# Nanobody variants against a DUF3024 domain-containing protein

The target is a DUF3024 domain-containing protein from Actinomycetes.

Target sequence: MPVIPASTKTSLPQRLRARARANWPQLAAVHVRYQGQFAYVTVELTGGQQLPVMRLRYSGSAHRWSLATYRASNNSYEDQYWFSGTTEEALDFVCDVLISPITDWPHPSTEPSTPEGLVRFPR

Starting nanobody, numbered sequentially along the chain: QLQLVESGGGLVQAGGSLRLSCTASGSSAAMGWFRQGPGKEREFVAVILIRTGITYYVDSVKGRFTISRDNAKNTLYLQMNSLKSEDTAVYYCAALTPGYDAELYWGKGTRVTVSS

Modelled complex:
């Protein structure tokens, strides 16, 4: 089982925050928690809402991570086994897929934080 | 419920080409192709992110397969060139709905057989 190097634990949040500032203005902060070979990423929206978004799995390289995306409906992580990439690519993916449907409109001062994609409930 | 309909599968000689199509009935944040060969687990082939157009491929198909989408037709394509016998599989279209609690939907699959 590869262990995440201390240098990687230091640089990964810095890389994610830099990517968020550059590409994702709806994000106010990015937080990372480590357990074993995993990095758990939570983002904070400009309105203050904190959203778990992804779990990254270290497999021996700081430039190549596996991805699991967060599912709010059952508080779990679903592996996207097709993904193999950098932490910046992972952030772009979860922001594009999970976050942009919530925030991809003119920045309304009164818009609710409820994600549009979550309105599809089974009946 | 998102509906996905694949077409374009068939029998082709090694070295040949095929183009798969998949039509979606609704909105997607990402669309892609998976395949399941005889006696194997379903494996990822390629994906395209709808909003940005970013693509990812499994290493074994890089340079041979191209994923693309026609926005006007809401149709996903997989152009498969230089086909090998190991590409023989049922190919499944997949789509991920947008949103915080995204759902993954599957088509019924289209069979590709590559003869040596």
């Amino acid at each position: 089982m590869p262990v995440i190097p201390a240098s990687t634990k230091t640089s990964l949040p810095q890389r994610l925050r830099a990517r968020a500032r550059a590409n994702w203005p709806q994000l106010a902060a990015v937080h990372v928690r480590y357990q074993g070979q995993f990095a758990y990423v939570t983002v904070e929206l400009t309105g203050g809402q904190q959203l778990p978004v992804m779990r990254l799995r270290y497999s021996g390289s700081a430039h190549r991570w596996s991805l699991a995306t967060y599912r709010a409906s059952n508080n779990s992580y679903e592996d996207q086994y097709w993904f193999s990439g950098t932490t910046e690519e992972a952030l772009d993916f979860v922001c594009d897929v999970l976050i942009s449907p919530i925030t991809d409109w003119p920045h309304p001062s009164t818009e609710p934080s409820t994600p549009e994609g979550l309105v599809r409930f089974p009946r | 419920q998102l509906q996905l309909v694949e077409s374009g599968g068939g029998l082709v000689q090694a070295g040949g080409s095929l183009r798969l199509s998949c039509t979606a009935s609704g909105s997607s944040a990402a669309m892609g192709w998976f395949r399941q060969g005889p006696g194997k687990e379903r494996e990822f082939v390629a994906v395209i992110l709808i909003r940005t157009g970013i693509t990812y491929y499994v290493d074994s198909v890089k340079g041979r397969f191209t994923i693309s989408r026609d926005n006007a037709k809401n149709t996903l394509y997989l152009q498969m060139n230089s086909l090998k016998s190991e590409d023989t599989a049922v190919y499944y279209c997949a789509a991920l709905t947008p949103g915080y609690d995204a759902e993954l939907y599957w088509g019924k699959g289209t069979r590709v057989t590559v003869s040596s």

Every structure and outcome here is computed, so the rankings reflect predicted interfaces rather than measured affinities.

## Mutant 1

Q: What does p.Ala29Gly/p.Asp101Tyr do to the starting design?

A: The pair ranks better and becomes the running best. Binder Ala29 rests against target Val97, whereas glycine only grazes that residue and Asp96. Binder Tyr101 lies against target Ala72 and Ser73, giving up the aspartate's hydrogen bonds to them and its salt bridge to target Arg71.

The pose also shifts. Binder Arg51, Glu103 and Leu104 gain contacts with target Pro101, Ser73 and Trp82, respectively, while binder Ala102 loses its backbone hydrogen bond to Arg71. The new seating may account for the gain, but neither substitution can be credited alone.

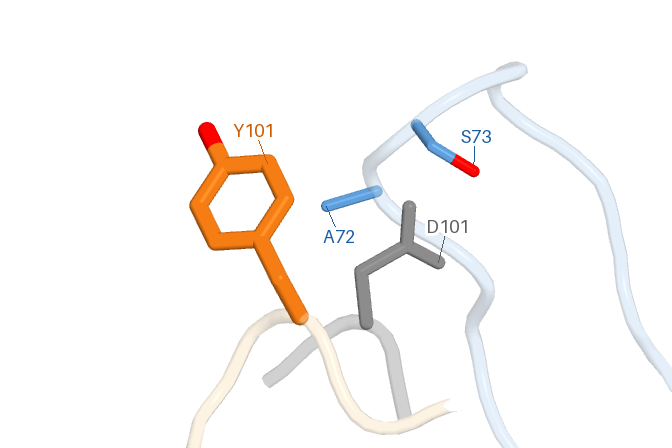
The p.Asp101Tyr site, with the old binder laid onto the new pose, shows the old side chain in gray, the new one in orange, and target Ala72 and Ser73 in blue. Throughout, dashed lines are the polar contacts of just the one model drawn; only those that persist from model to model count as bonds in the text.

## Mutant 2

Q: How does p.Gly29Phe/p.Leu49His fare?

A: It ranks far worse than the running best and is dropped. Beforehand, binder Gly29 brushes target Asp96 and Val97, and binder Leu49 sits against target Phe93. The mutant cannot be placed reliably, so its contacts are unknown. A bulky ring at 29 could crowd the target helix, or a polar one at 49 could suit Phe93 poorly.

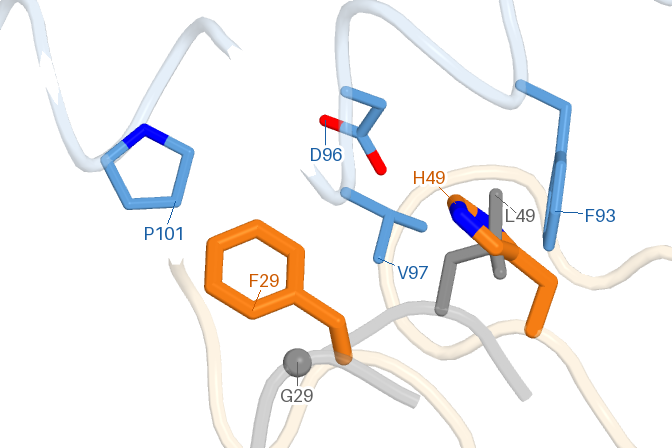
The p.Gly29Phe/p.Leu49His sites are shown with target Phe93, Asp96, Val97 and Pro101.

## Mutant 3

Q: What follows from p.Ala94Phe/p.Gly99Met?

A: Computed binding goes down sharply, and the running best stands. In that design, binder Ala94 touches target Trp82, and binder Gly99 forms a backbone-to-backbone hydrogen bond with target Val97. No dependable arrangement emerges for the mutant. Both substitutions enlarge small residues close to the target, so crowding at either site is plausible.

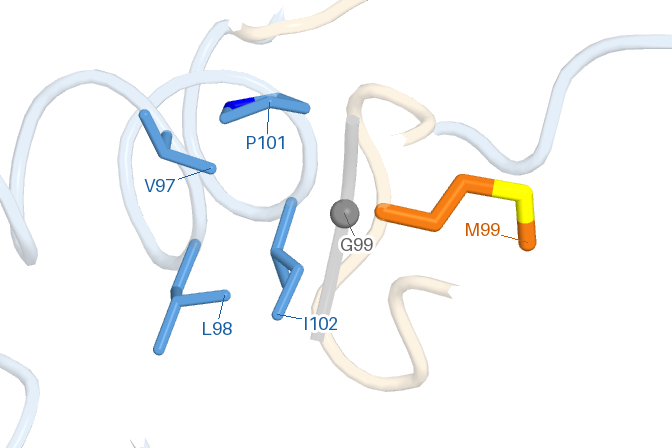
The p.Gly99Met site appears with target Val97, Leu98, Pro101 and Ile102.

## Mutant 4

Q: What happens with p.Gly99Tyr alone?

A: It is computed to be strongly unfavorable and is not kept. Binder Gly99 hydrogen-bonds to the backbone of target Val97, but with tyrosine there the model finds no convincing complex. Glycine lacks a side chain and can adopt unusual backbone angles, and either property may let the two main chains meet here.

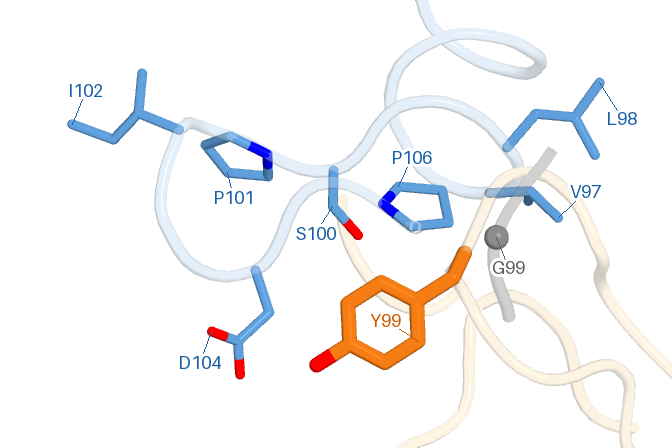
Target Val97, Leu98, Ser100, Pro101 and Ile102 are among the residues drawn around p.Gly99Tyr.

## Mutant 5

Q: Where does p.Tyr101Gln rank?

A: It ranks about level with the running best, which keeps tyrosine. The ring's contact with target Ala72 and Ser73 gives way to a hydrogen bond from glutamine to the Ser73 backbone. Meanwhile, binder Glu103 loses its own hydrogen bond to Ser73, so the gain and losses may roughly cancel.

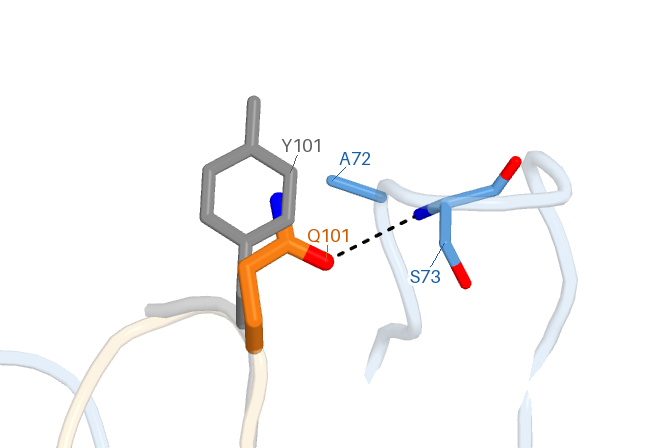
The p.Tyr101Gln substitution is shown beside target Ala72 and Ser73.

## Mutant 6

Q: What is the effect of p.Thr52Ser?

A: Computed binding goes up, and Ser52 joins Gly29 and Tyr101 in the running best. Binder Thr52 makes only glancing contact with target Asp96, while Ser52 hydrogen-bonds to it through the binder backbone. Removing threonine's methyl group may let this loop settle where its main chain can reach the acidic side chain.

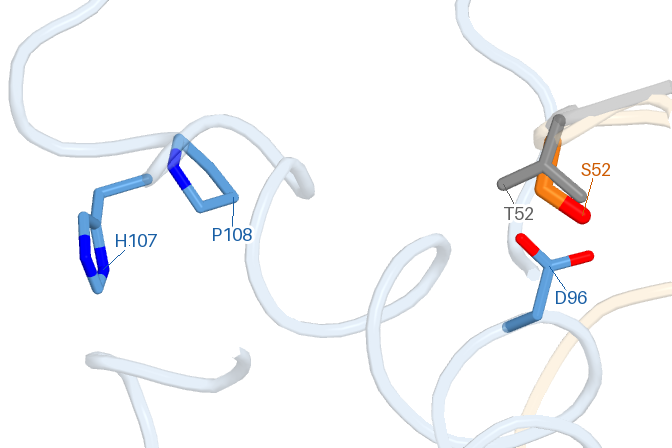
The p.Thr52Ser site is drawn with target Asp96, His107 and Pro108.

## Mutant 7

Q: How does p.Tyr101Phe compare with the running best?

A: It is essentially tied by the score, and tyrosine stays. Binder Phe101 lies against target Ala72 and Ser73 just as Tyr101 does. The two residues differ only by a hydroxyl, which therefore seems to contribute little at this target loop.

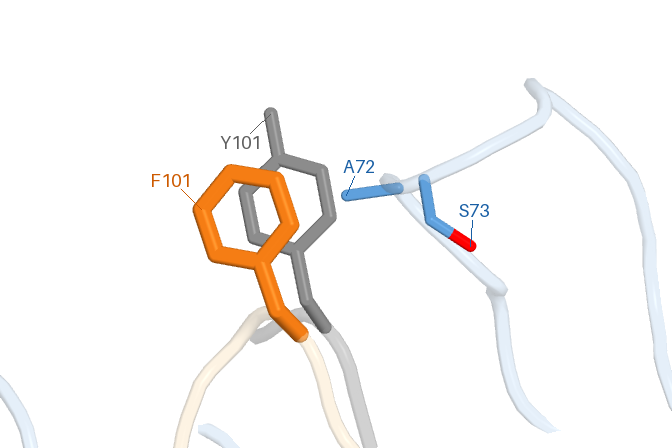
With the old binder laid onto the new pose, p.Tyr101Phe appears beside target Ala72 and Ser73.

## Mutant 8

Q: What comes of p.Tyr100Met?

A: The mutant is inferior by the score and is set aside. Binder Tyr100 nestles among target Leu51, Pro52, Tyr70, Ala72 and Ile102. Its hydroxyl hydrogen-bonds to the Pro52 backbone, and its main chain bonds to that of target Leu98.

Methionine touches target Tyr70, Leu98 and Ile102 and makes a backbone bond with Ala72 instead, but no longer reaches Leu51 or Pro52. A flexible nonpolar chain apparently replaces only part of what the ring and hydroxyl supply.

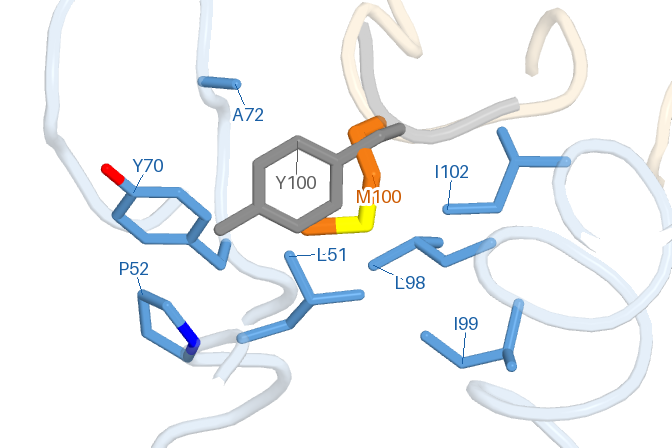
An overlay of the old binder on the new pose shows p.Tyr100Met with target Leu51, Pro52, Tyr70, Ala72, Leu98, Ile99 and Ile102.

## Mutant 9

Q: How does the design respond to p.Thr97Leu?

A: It ranks far worse, so threonine remains. Either residue at binder position 97 only skims target Val97. The losses occur elsewhere, as binder Arg51 leaves target Pro101 and binder Ala94 leaves target Trp82. This suggests that threonine helps shape the binding loop despite having little direct contact.

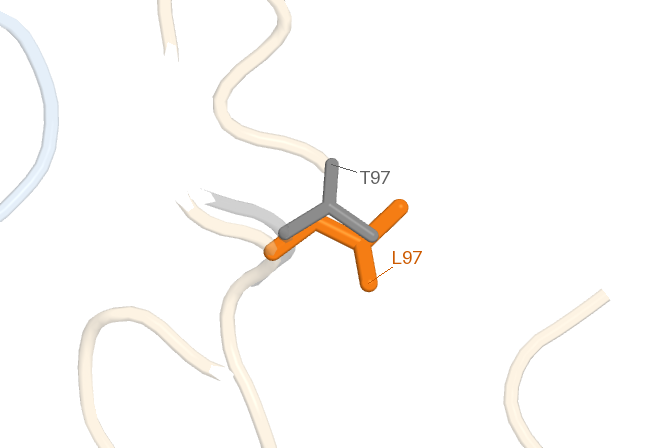
The p.Thr97Leu site is shown with no target residue near enough to draw.

## Mutant 10

Q: What does p.Thr97Val/p.Gly99Phe do?

A: The pair is computed to be highly unfavorable and is discarded. In the running best, binder Thr97 lightly touches target Val97 and binder Gly99 bonds to its backbone. The mutant's placement is too uncertain to describe. Losing glycine is a likely cause, given the result with p.Gly99Tyr alone, although the binder's new valine could contribute.

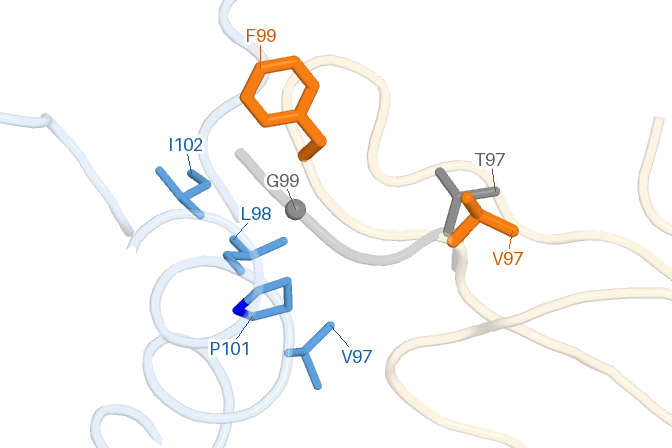
This view of p.Thr97Val/p.Gly99Phe includes target Val97, Leu98, Pro101 and Ile102.

## Mutant 11

Q: What is the outcome of p.Tyr100Trp?

A: Computed binding goes down steeply, and Tyr100 is retained. Tryptophan touches the same target residues, Leu51, Pro52, Tyr70, Ala72 and Ile102, but lacks the hydrogen bonds to the backbones of target Pro52 and Leu98. Binder Ala30 and Leu96 also lose contact with target Trp82. Filling this site is apparently not enough, and the larger ring may displace the loop that carries it.

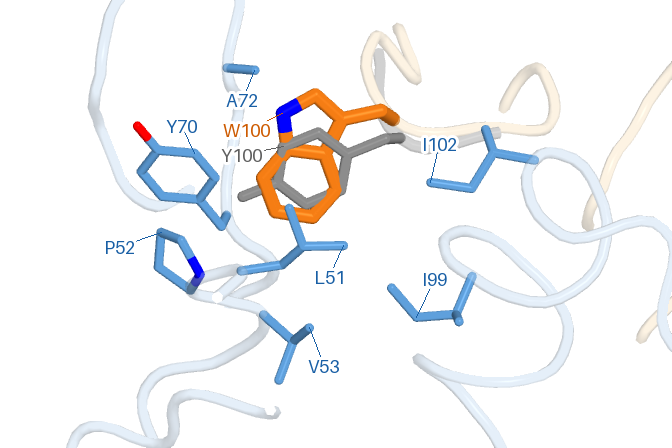
The p.Tyr100Trp substitution is drawn among target Leu51, Pro52, Val53, Tyr70, Ala72, Ile99 and Ile102.

## Mutant 12

Q: Where does p.Leu96Val/p.Leu104Met stand?

A: It is far inferior by the score, and both leucines stay. Binder Leu96 spans target Trp82, Phe93 and Val97, while the shorter valine reaches only Val97. Binder Leu104 contacts target Glu78 and Trp82, while methionine merely brushes target Gln80. Binder Ala30 and Ala94 lose Trp82 as well. Reduced nonpolar cover over that tryptophan probably matters, though the effects of the two substitutions cannot be separated.

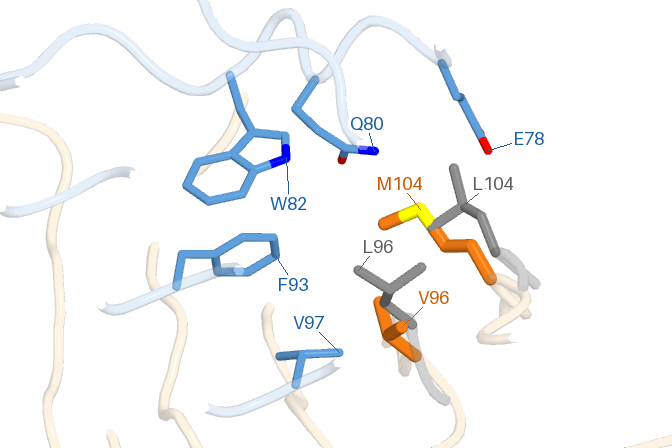
Target Glu78, Gln80, Trp82, Phe93 and Val97 are shown with p.Leu96Val/p.Leu104Met.

## Mutant 13

Q: What results from p.Leu49Asn/p.Arg51Tyr?

A: This mutant ranks far worse and is not carried forward. In the running best, binder Leu49 lies against target Phe93 and Asp96. Binder Arg51 runs along target Asp96, Ser100 and Pro101 and forms a salt bridge with target Asp104. The mutant yields no trustworthy binding geometry. It removes a hydrophobic side chain and a positive charge together, and either loss could be responsible.

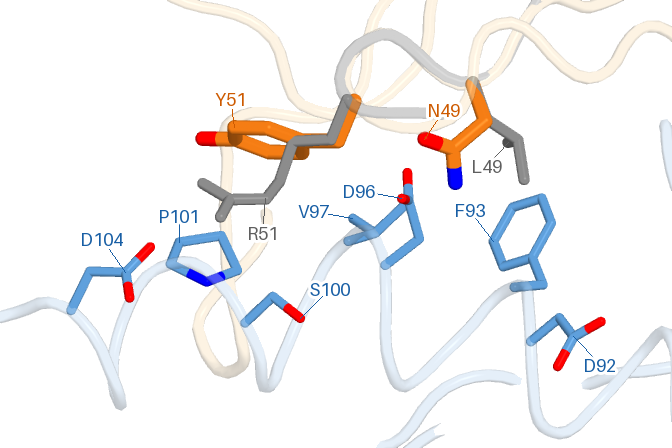
The p.Leu49Asn/p.Arg51Tyr mutant is laid onto the earlier pose, with target residues including Phe93, Asp96, Ser100, Pro101 and Asp104.

## Mutant 14

Q: How does p.Leu104Phe fare?

A: It is computed to be unfavorable, leaving the running best unchanged. Binder Leu104 meets target Glu78 and Trp82, but phenylalanine finds no consistent partner. Binder Ala30 and Ala94 also part from Trp82, and binder Ser52 loses its backbone bond to target Asp96. The broad, rigid ring seems a poorer fit, even though both side chains are hydrophobic.

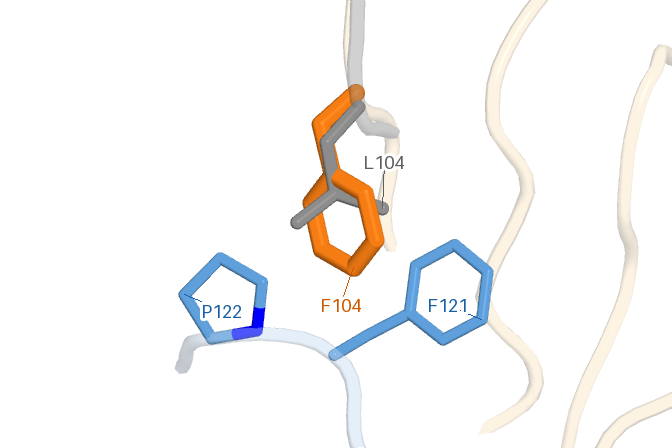
Target Phe121 and Pro122 are drawn near p.Leu104Phe, with the old binder laid onto the new pose.

## Mutant 15

Q: What happens with p.Arg51Lys?

A: Computed binding goes down by a wide margin, so arginine stays. Binder Lys51 keeps only a faint contact with target Asp96, losing arginine's contacts with target Ser100 and Pro101 and its salt bridge to target Asp104. Since the charge is unchanged, arginine's longer reach and flat guanidinium group are probably what suit this surface.

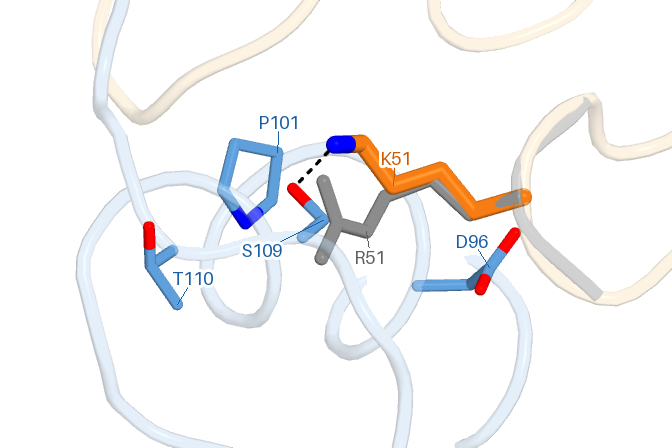
The old binder is overlaid on the new pose to show p.Arg51Lys with target Asp96, Pro101, Ser109 and Thr110.

## Mutant 16

Q: What is the effect of p.Ile50His?

A: The mutant ranks worse and is dropped. Both isoleucine and histidine at binder position 50 make only marginal contact with target Asp96. Elsewhere, binder Ala30 loses touch with target Trp82, but the contacts offer no clear explanation for the result.

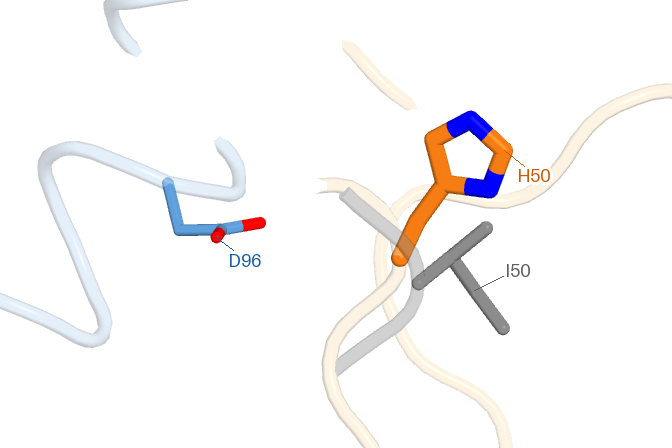
The p.Ile50His site is shown with target Asp96.

## Mutant 17

Q: How does p.Tyr101Asp compare with the running best?

A: It is superior by the score and becomes the running best, combining the starting aspartate with Gly29 and Ser52. Binder Tyr101 simply leans on target Ala72 and Ser73. Aspartate keeps those contacts and adds a salt bridge to target Arg71, along with hydrogen bonds to the Ala72 and Ser73 backbones and the Ser73 side chain.

Binder Ala102 regains its backbone bond to Arg71 and touches target Leu98, while binder Leu96 reaches target Gln80. A short, negatively charged side chain appears to match this loop's charge and hydrogen-bond donors better than tyrosine, phenylalanine or glutamine.

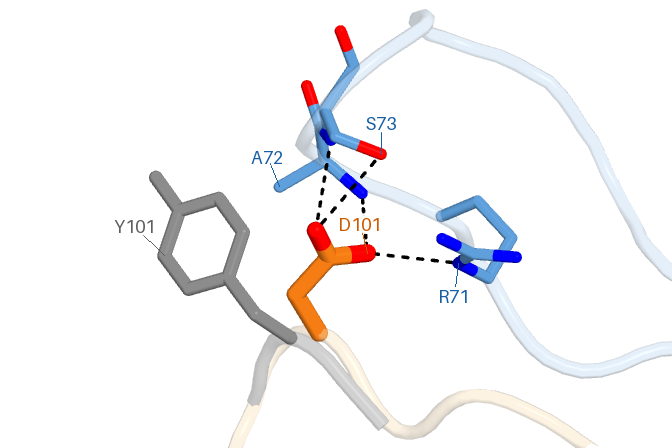
The p.Tyr101Asp site appears with target Arg71, Ala72 and Ser73, the old binder laid onto the new pose.

## Mutant 18

Q: What follows from p.Leu104Ile?

A: The substitution is computed to be very unfavorable, and leucine is kept. Binder Leu104 rests on target Trp82, whereas isoleucine holds no lasting contact. Binder Phe34, Ala94 and Leu96 lose target Tyr81, Trp82 and Gln80, respectively, although binder Tyr100 gains contact with target Leu98. Leucine and isoleucine are isomers, so the position of the branch seems to matter here.

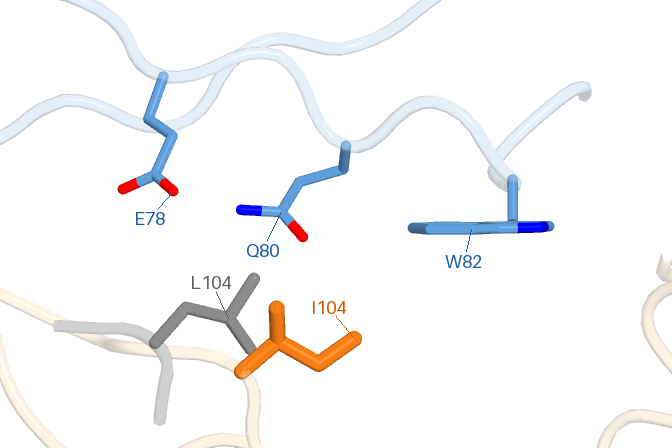
Target Glu78, Gln80 and Trp82 are drawn around p.Leu104Ile.

## Mutant 19

Q: What does p.Leu49His do on its own?

A: It ranks far worse, and the running best holds. Binder His49 still touches target Phe93 and Asp96, as leucine does. Farther away, binder Tyr100 loses its backbone bond to target Leu98, and binder Asp101 and Ala102 no longer sit snugly against target Ala72 and Leu98, respectively. The polar ring may alter how the nanobody seats on the helix. It could also explain the result of mutant 2, leaving the effect of binder Phe29 unresolved.

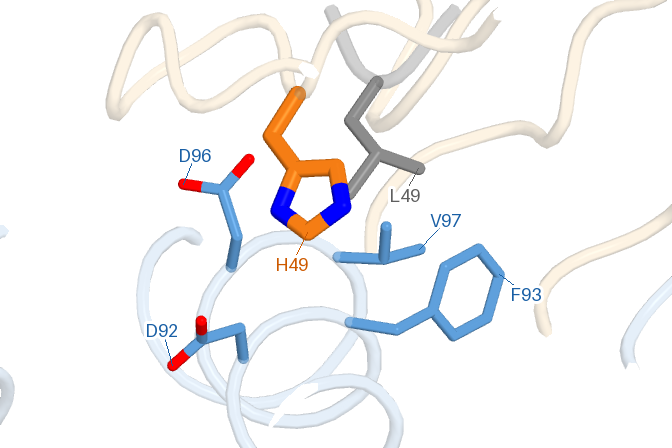
The p.Leu49His substitution is shown with target Asp92, Phe93, Asp96 and Val97.

## The overall best design

Mutant 17 is the overall best, with this sequence: QLQLVESGGGLVQAGGSLRLSCTASGSSGAMGWFRQGPGKEREFVAVILIRSGITYYVDSVKGRFTISRDNAKNTLYLQMNSLKSEDTAVYYCAALTPGYDAELYWGKGTRVTVSS

It differs from the start by p.Ala29Gly/p.Thr52Ser, ranks far better, and has a confidently predicted interface. Ser52 is computed to be favorable as a single substitution. Gly29 is never tested alone, but the gain on restoring Asp101 suggests that glycine is the helpful part of mutant 1.

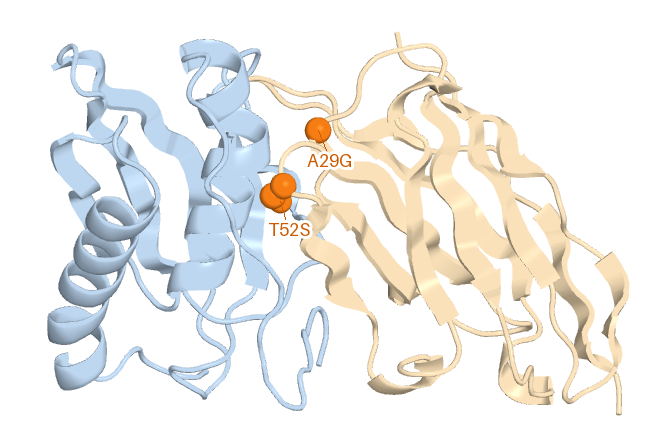
The whole final complex is shown with the target in pale blue, the binder in pale orange, and side chains that differ from the start as orange spheres.

## What this target wants from a binder

The predictions favor a closely fitted loop at binder positions 99 to 101. Glycine at 99 meets the backbone of target Val97. Tyrosine at 100 fills a largely nonpolar site while hydrogen-bonding to target Pro52 and Leu98. Aspartate at 101 complements target Arg71, Ala72 and Ser73, although this position tolerates other residues.

They also favor hydrophobic cover for target Trp82 and Phe93. Binder Phe34, Phe44, Val47, Ala94, Leu96 and Leu104 surround the tryptophan, while Leu49 and Leu96 meet the phenylalanine. Along the target helix, the preferred binder residues are arginine at 51, serine at 52 and probably glycine at 29. Binder Ile50 and Thr97 are worth keeping despite their sparse contacts.

The predictions argue against bulk at binder position 99, histidine at 49 or 50, leucine at 97, and methionine or tryptophan at 100. Even chemically similar replacements can be costly: lysine at 51 and isoleucine or phenylalanine at 104 all lower computed binding, suggesting that this target needs a particular side-chain shape as well as suitable charge or hydrophobicity.